Mutations in a minibinder against a Leptospira MORN repeat protein

The target was a MORN repeat protein from Leptospira.

Target sequence: MDEKKSLKSSMRSKYFIVLFFCIFVFCKSNQKICEGENCRNGKHTVPFENGDIFEGDFLEDIKHGFGKYQHLNGDTFEGEYKYGYKDGPGSYRYANGDQFIGNYVKGKKQGLGKYIFADGFILEGTWFQNELSGKAKITNAKGSLVLEGYWHQNSFIGFKPKQESNDTIEISNPK

Starting binder sequence: MDDEEERELEERIRRILRILAYLLEQAMKLAVDDVDDEEREERRERYKMIMKMFFSYLRELMRLRRELRRRRRR

Here is the predicted structure of the unmutated complex.
């Protein structure tokens, strides 16, 4: 007796759900809401129309968390995303064999980083909005200093701070 | 006479170091990852040209540094 009433109530609830779904869909006038499987959350692999592939974490269809991006041209990125942007630590490998390892803020290189040339030279420095800013140095594959300098506001400003070290000595003592 | 030649060599080395610094700045401005495919290809071609010049001057720097060391052994 009670189970049959519960079944009838359940079937009425199913009719209600169908009716409310149609009404809500019709009453939601201008935009579709991203819901369920149509809104990617968690880890997914996404091929794009331009041939690029992303594998990583999503929050509501937006890259958010750790991810790997494969460009069709052979470049790759591996690192943190926030709200669709590279943000946090990451590694960008260029198709020519160069590599950047460092930090990103809103998609741009920013902070301490290392640019490794395919031939083994290493540039260590500070970036601001994808450009060198502050102290930077290049070492050869043996670890010997080749060049050290300072950049500010996208411009090279000199080889030494005012505190005098030894650009002249570096020139005078070939390695 | 030898002092004059050493000073000229040091000045040439300093000029080349400044050129390398500017070429490095330009190369790093081109090594960005958030551009469309057409711009990325254009930047890659410019980067190749910049880096070709960079390594040319780097080889000259290394030659001059060896020359400077050789003269100082006298």
């Amino acid at each position: 007796m009670d189970e049959k009433k519960s079944l009838k109530s359940s079937m009425r609830s199913k009719y209600f759900i169908v009716l409310f779904f149609c009404i809500f869909v019709f009453c939601k006038s201008n935009q579709k809401i991203c819901e369920g499987e149509n809104c990617r959350n968690g880890k997914h692999t996404v091929p794009f129309e331009n041939g690029d592939i992303f594998e990583g974490d999503f929050l509501e269809d937006i890259k958010h968390g750790f991810g790997k991006y494969q460009h069709l041209n052979g470049d790759t990125f591996e690192g943190e995303y926030k709200y669709g942007y590279k943000d946090g630590p990451g590694s960008y490998r260029y198709a020519n064999g160069d590599q950047f390892i460092g930090n990103y803020v809103k998609g741009k290189k920013q902070g301490l980083g290392k640019y490794i040339f395919a031939d083994g030279f290493i540039l260590e420095g500070t970036w601001f909005q994808n450009e060198l800013s502050g102290k930077a140095k290049i070492t050869n594959a043996k670890g010997s200093l080749v060049l050290e300098g300072y950049w500010h506001q996208n411009s090279f400003i000199g080889f030494k701070p005012k505190q005098e070290s030894n650009d002249t000595i570096e020139i005078s003592n070939p390695k | 006479m030898d002092d004059e030649e050493e000073r000229e060599l040091e000045e040439r080395i300093r000029r080349i170091l400044r050129i390398l610094a500017y070429l490095l700045e330009q190369a790093m401005k081109l090594a960005v990852d958030d551009v469309d495919d057409e711009e990325r290809e254009e930047r890659r071609e410019r980067y190749k040209m910049i880096m070709k010049m960079f390594f040319s001057y780097l080889r000259e720097l290394m030659r001059l540094r060896r020359e400077l060391r050789r003269r100082r052994r006298r």

All structures and binding effects described here are computed predictions, not experimental findings.

The first variant changed L to A at position 58, in the binder's second helix, and ranked higher than the starting design. Leucine had packed against target F121 and V146, whereas alanine reached only F121. In the loop between the helices, binder D33 traded its salt bridge with target K86 for one with K109 and gained a hydrogen bond to Y94. The smaller side chain may have let the binder settle differently. This variant became the incumbent.

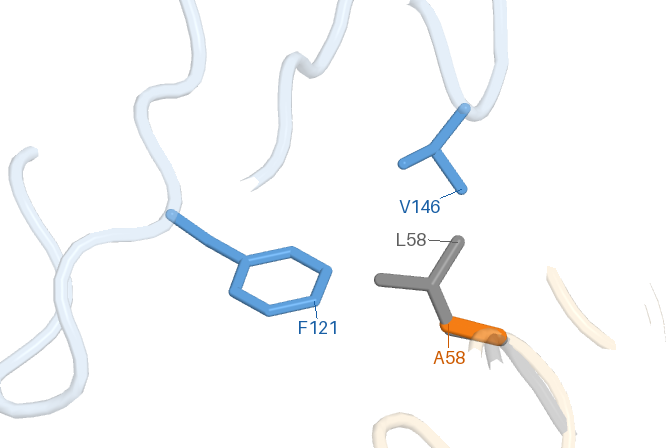
L to A at position 58 beside target F121 and V146, with the old side chain gray, the new one orange and target residues blue. Each close-up shows one of several predicted models, with close polar atoms joined by dashes; the description keeps to bonds found in a majority of the models.

The next variant combined R to H at position 14, R to I at 18, E to V at 25 and Y to S at 47. It was predicted to bind much more weakly. The binder took a different pose, losing R18's packing on target F159, E25's hydrogen bond to the F156 backbone and Y47's hydrogen bonds to D98 and Y115. Position 14 had no stable contact before or after. No single mutation could be blamed.

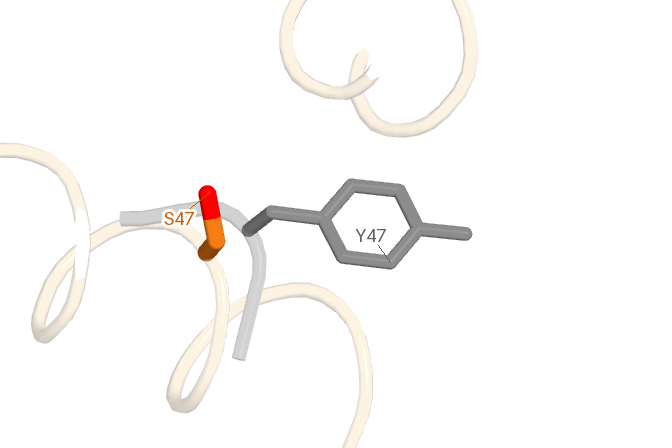
Y to S at position 47, with the old binder overlaid on the new pose.

A to L at position 21, L to R at 24, K to S at 29 and Y to N at 47 together ranked far lower. In the incumbent's first helix, A21 lay against target L147 and F156, and L24 against L123, I138 and W151, while K29 only grazed the surface. The pose changed, and none of the replacements held a contact. Extra bulk and a charge plausibly suited this hydrophobic patch poorly, though the loss of the ring at 47 may also have mattered.

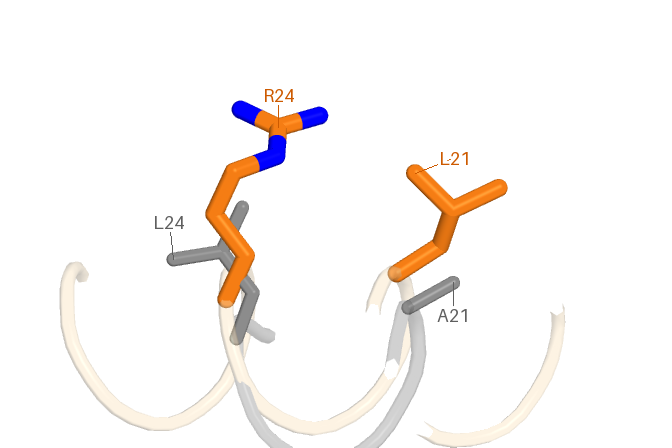
L to R at position 24 and A to L at 21, with the old binder overlaid on the new pose.

R to K at position 18, on its own, was expected to reduce affinity sharply. Arginine had packed on target F159, but lysine found no lasting partner, and the pose shifted. Since both are positive, the result suggested a role for arginine's shape, perhaps its flat guanidinium group lying against the aromatic ring.

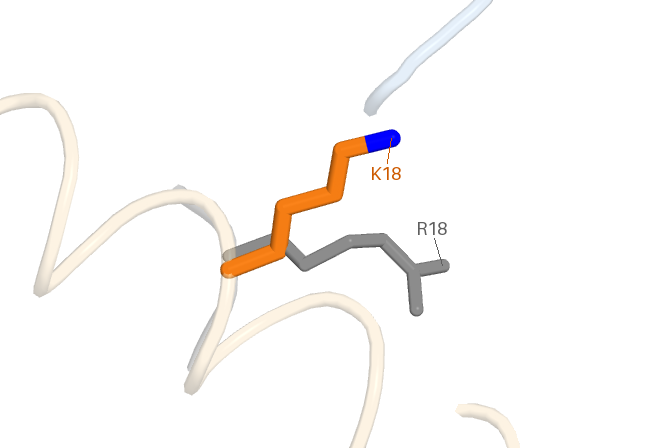
R to K at position 18, with the old binder overlaid on the new pose.

Changing R to E at position 65, late in the second helix, was predicted to be damaging. Arginine had hydrogen-bonded to the backbone of target L145 and V146. Glutamate cannot donate such bonds, and instead formed a salt bridge with target K162 and packed on I169. These new contacts apparently did not make up for the backbone bonds.

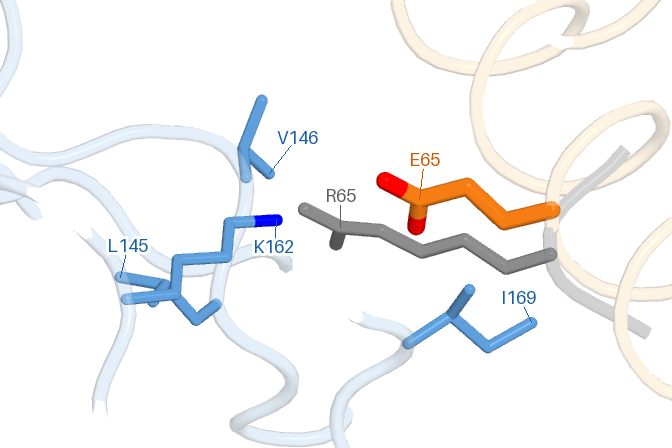
R to E at position 65, with target L145, V146, K162 and I169.

Another variant carried R to H at position 18, L to M at 24, D to L at 34 and M to W at 62, and it ranked far below the incumbent. In its altered pose, binder H18 merely brushed target F121 and V146, and the other replacements had no stable contacts. Gone were L24's hydrophobic packing and D34's bonds to target H71 and K86, while M62 had had little contact to lose. The mutation at 18 was a suspect, given the lysine result, but was not isolated.

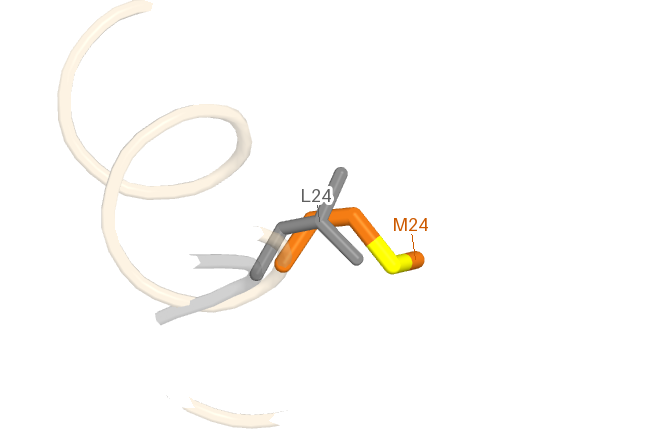
L to M at position 24, with the old binder overlaid on the new pose.

E to T at position 25 with Y to F at 47 was predicted to be tolerated, ranking about level with the incumbent. Threonine kept glutamate's contacts with target S155 and the F156 backbone and added a hydrogen bond to W151. Phenylalanine gave up the hydroxyl's bonds to target D98 and Y115 but packed on Y115 and F117. Binder M28 moved off those two rings toward target N154. Gains and losses seemed to balance, and the incumbent stayed.

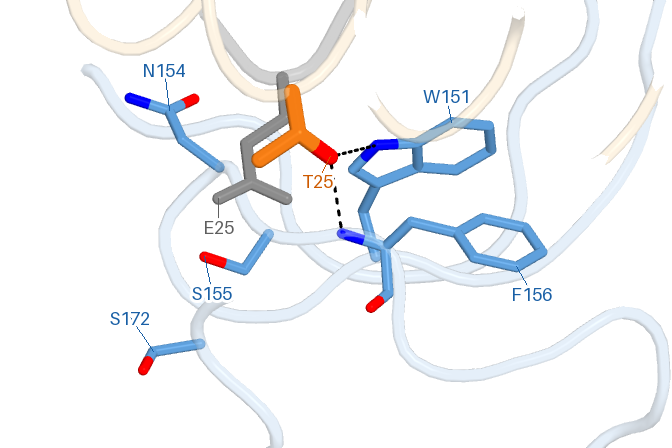
E to T at position 25, with target W151, N154, S155 and F156.

With L to N at position 61, the binder was predicted to bind more weakly. Leucine had packed on target V146, which asparagine scarcely reached. A shorter, polar side chain was probably a poor cover for this nonpolar spot.

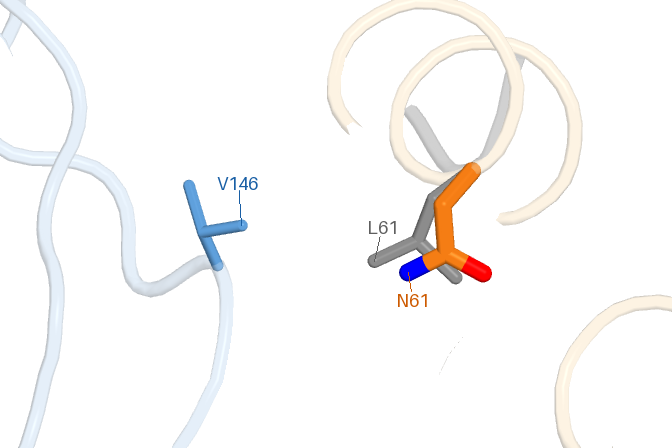
L to N at position 61, with target V146.

Y to H at position 47 and F to Y at 54 together ranked lower. The pose changed, and the binder lost Y47's contacts with target D98, Y115 and F117, along with F54's packing on F121 and I138. Both replacements kept a ring but were more polar, which may have disfavored burial in this part of the interface.

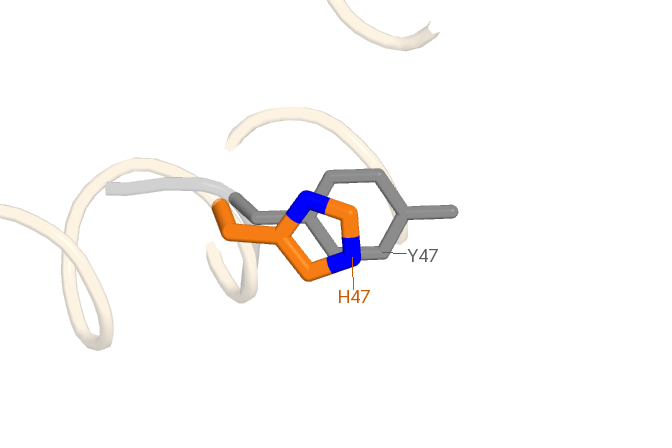
Y to H at position 47, with the old binder overlaid on the new pose.

The combination of R to F at position 18, A to E at 21, D to T at 33 and L to I at 61 was expected to reduce affinity. In a different pose, binder F18 packed on target F121 and V146 instead of F159, and the other new residues made no lasting contact. A charge facing target L147 and F156, or the loss of D33's salt bridge to K109, could each have contributed.

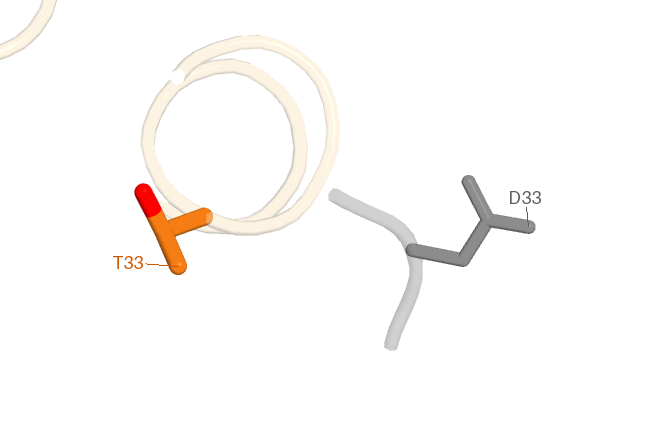
D to T at position 33, with the old binder overlaid on the new pose.

M to S at position 28, in the first helix, was predicted to be highly damaging. Methionine had stretched across target Y115, F117 and L123. Serine held no contact and the binder adopted another pose, suggesting that a long nonpolar side chain here helped to seat it.

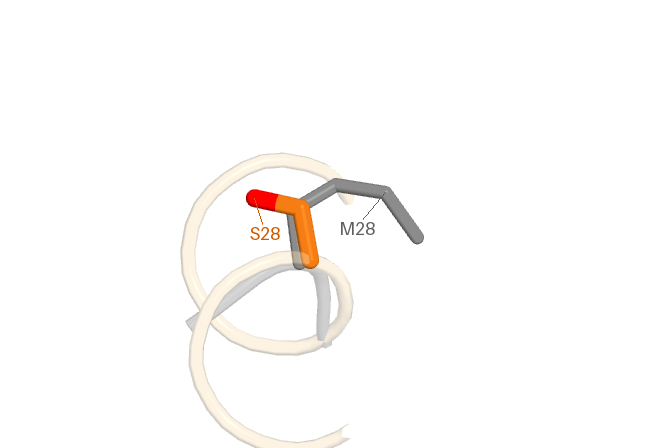
M to S at position 28, with the old binder overlaid on the new pose.

Pairing M to S at position 28 with M to F at 51 also ranked below the incumbent, though less severely. M51 had packed on target F117, but neither new residue kept a contact in the changed pose. The larger side chain did not replace the missing packing, and the contacts did not explain the smaller penalty.

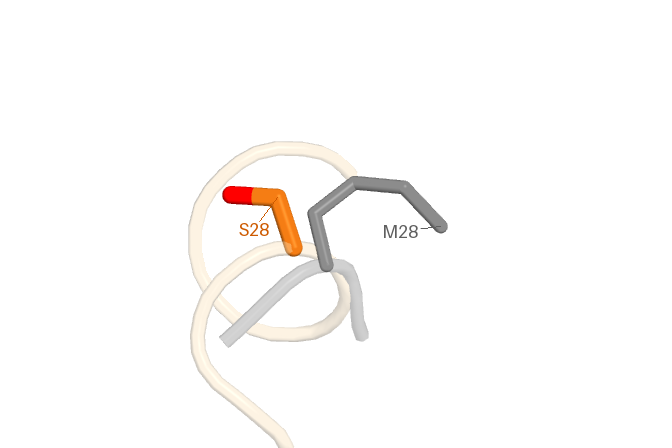
M to S at position 28 in the double mutant, with the old binder overlaid on the new pose.

In the loop, A to Y at position 31 and V to Y at 32 gave a variant predicted to bind far more weakly. A31 had packed on target Y115, and V32 had lightly touched Y94. Binder Y31 now lay on target Y94, Y32 had no stable partner, and the pose shifted, with binder D34 losing its bond to target H71. The adjacent rings may have been too bulky for the loop's original seating.

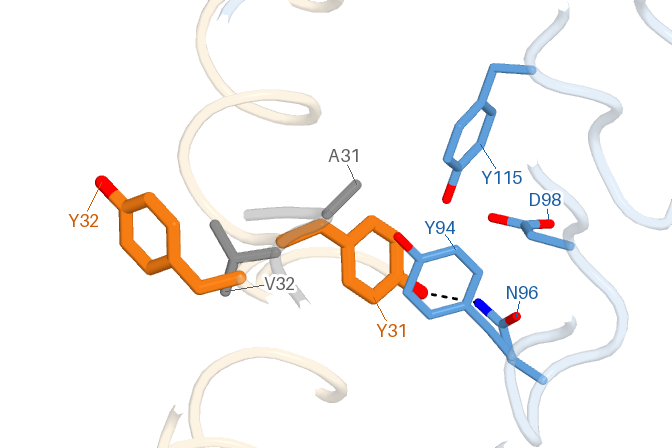
A to Y at position 31 and V to Y at 32, with target Y94, N96, D98 and Y115.

The following variant joined E to T at position 25, V to A at 35, R to Y at 40 and Y to F at 47. It was expected to enhance affinity greatly and became the incumbent. T25 and F47 made the same contacts as before. In the loop, A35 packed on target H71, where valine had had no steady contact. In the second helix, R40 had packed on target N73 and formed a salt bridge with D75, whereas Y40 both packed on and hydrogen-bonded to D75. Binder R44 also gained packing on target Y94. Because the mutations at 25 and 47 had been neutral as a pair, the gain appeared to require one or both of those at 35 and 40, perhaps through a closer fit around the loop.

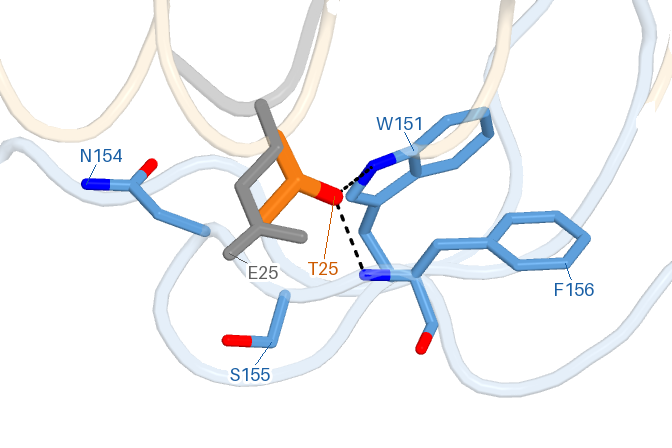
E to T at position 25, with target W151, N154, S155 and F156.

F to V at position 54 ranked lower than this new incumbent. Phenylalanine had packed on target I138, V146 and L147, while valine made no stable contact. Binder L24 and M28 also lost their packing on target L123. Valine was probably too short to fill the space, despite being hydrophobic.

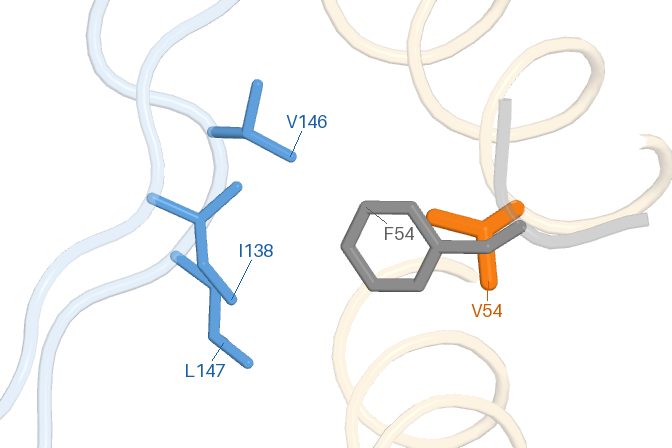
F to V at position 54, with target I138, V146 and L147.

I to L at position 16 with V to P at 32 was predicted to be advantageous and was carried forward. Position 16 had no steady target contact with either residue. V32 had only skimmed target N130, E131 and N154, whereas the P32 backbone hydrogen-bonded to Y94. Binder D33 and D34 gained salt bridges with target K109 and K86, respectively. Proline may have stiffened the loop in a useful shape, although leucine's greater helix propensity could also have helped.

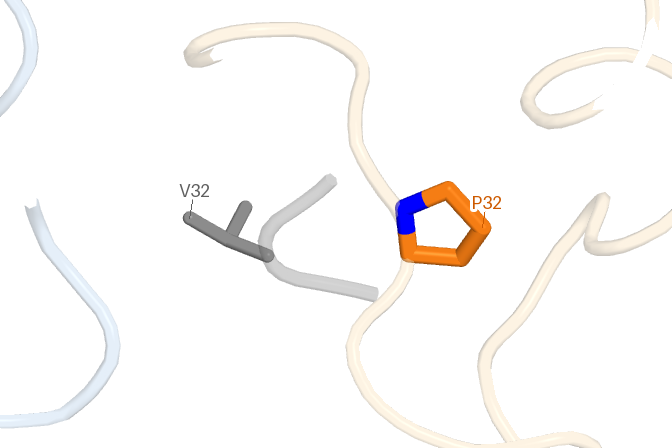
V to P at position 32, with the old binder overlaid on the new pose.

That variant was the best overall, ranking far above the starting design with a confidently modelled interface. It carried L16, T25, P32, A35, Y40, F47 and A58.

Final binder sequence: MDDEEERELEERIRRLLRILAYLLTQAMKLAPDDADDEEYEERRERFKMIMKMFFSYARELMRLRRELRRRRRR

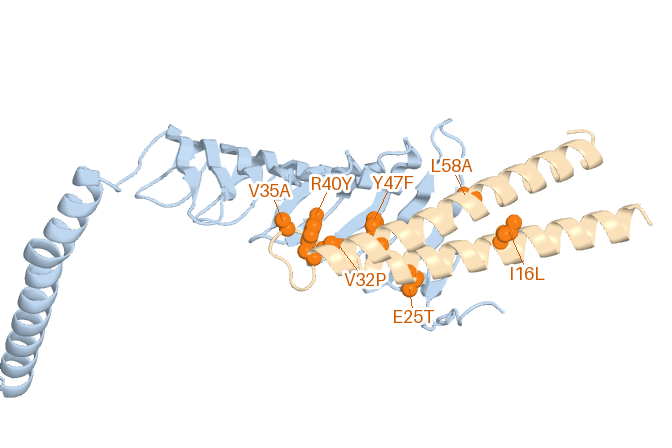
The final complex, with the target pale blue, the binder pale orange and side chains that differ from the start as orange spheres.

The predictions favored a binder that covered the target's hydrophobic strands with well-sized nonpolar side chains. In the first helix, these were a small A21 against target L147 and F156, L24 against L123, I138 and W151, and a long M28 against L123. In the second, they were F47 and M51 on target F117, a large ring at 54, a small residue at 58, and leucine at 61 on V146. Single mutations supported the choices at 28, 54, 58 and 61 most directly.

Around that core, the predictions favored arginine at 18 against target F159, a hydrogen-bonding side chain at 25 near the F156 backbone, and arginine at 65 for the L145 and V146 backbone. The best design also had P32 and A35 in the loop, acidic D33 and D34 facing target K109 and K86, and Y40 on D75, though none was tested alone. They disfavored shortening the side chains at 28 and 54, polar or charged replacements in the hydrophobic core, paired bulky rings at 31 and 32, lysine at 18 and glutamate at 65.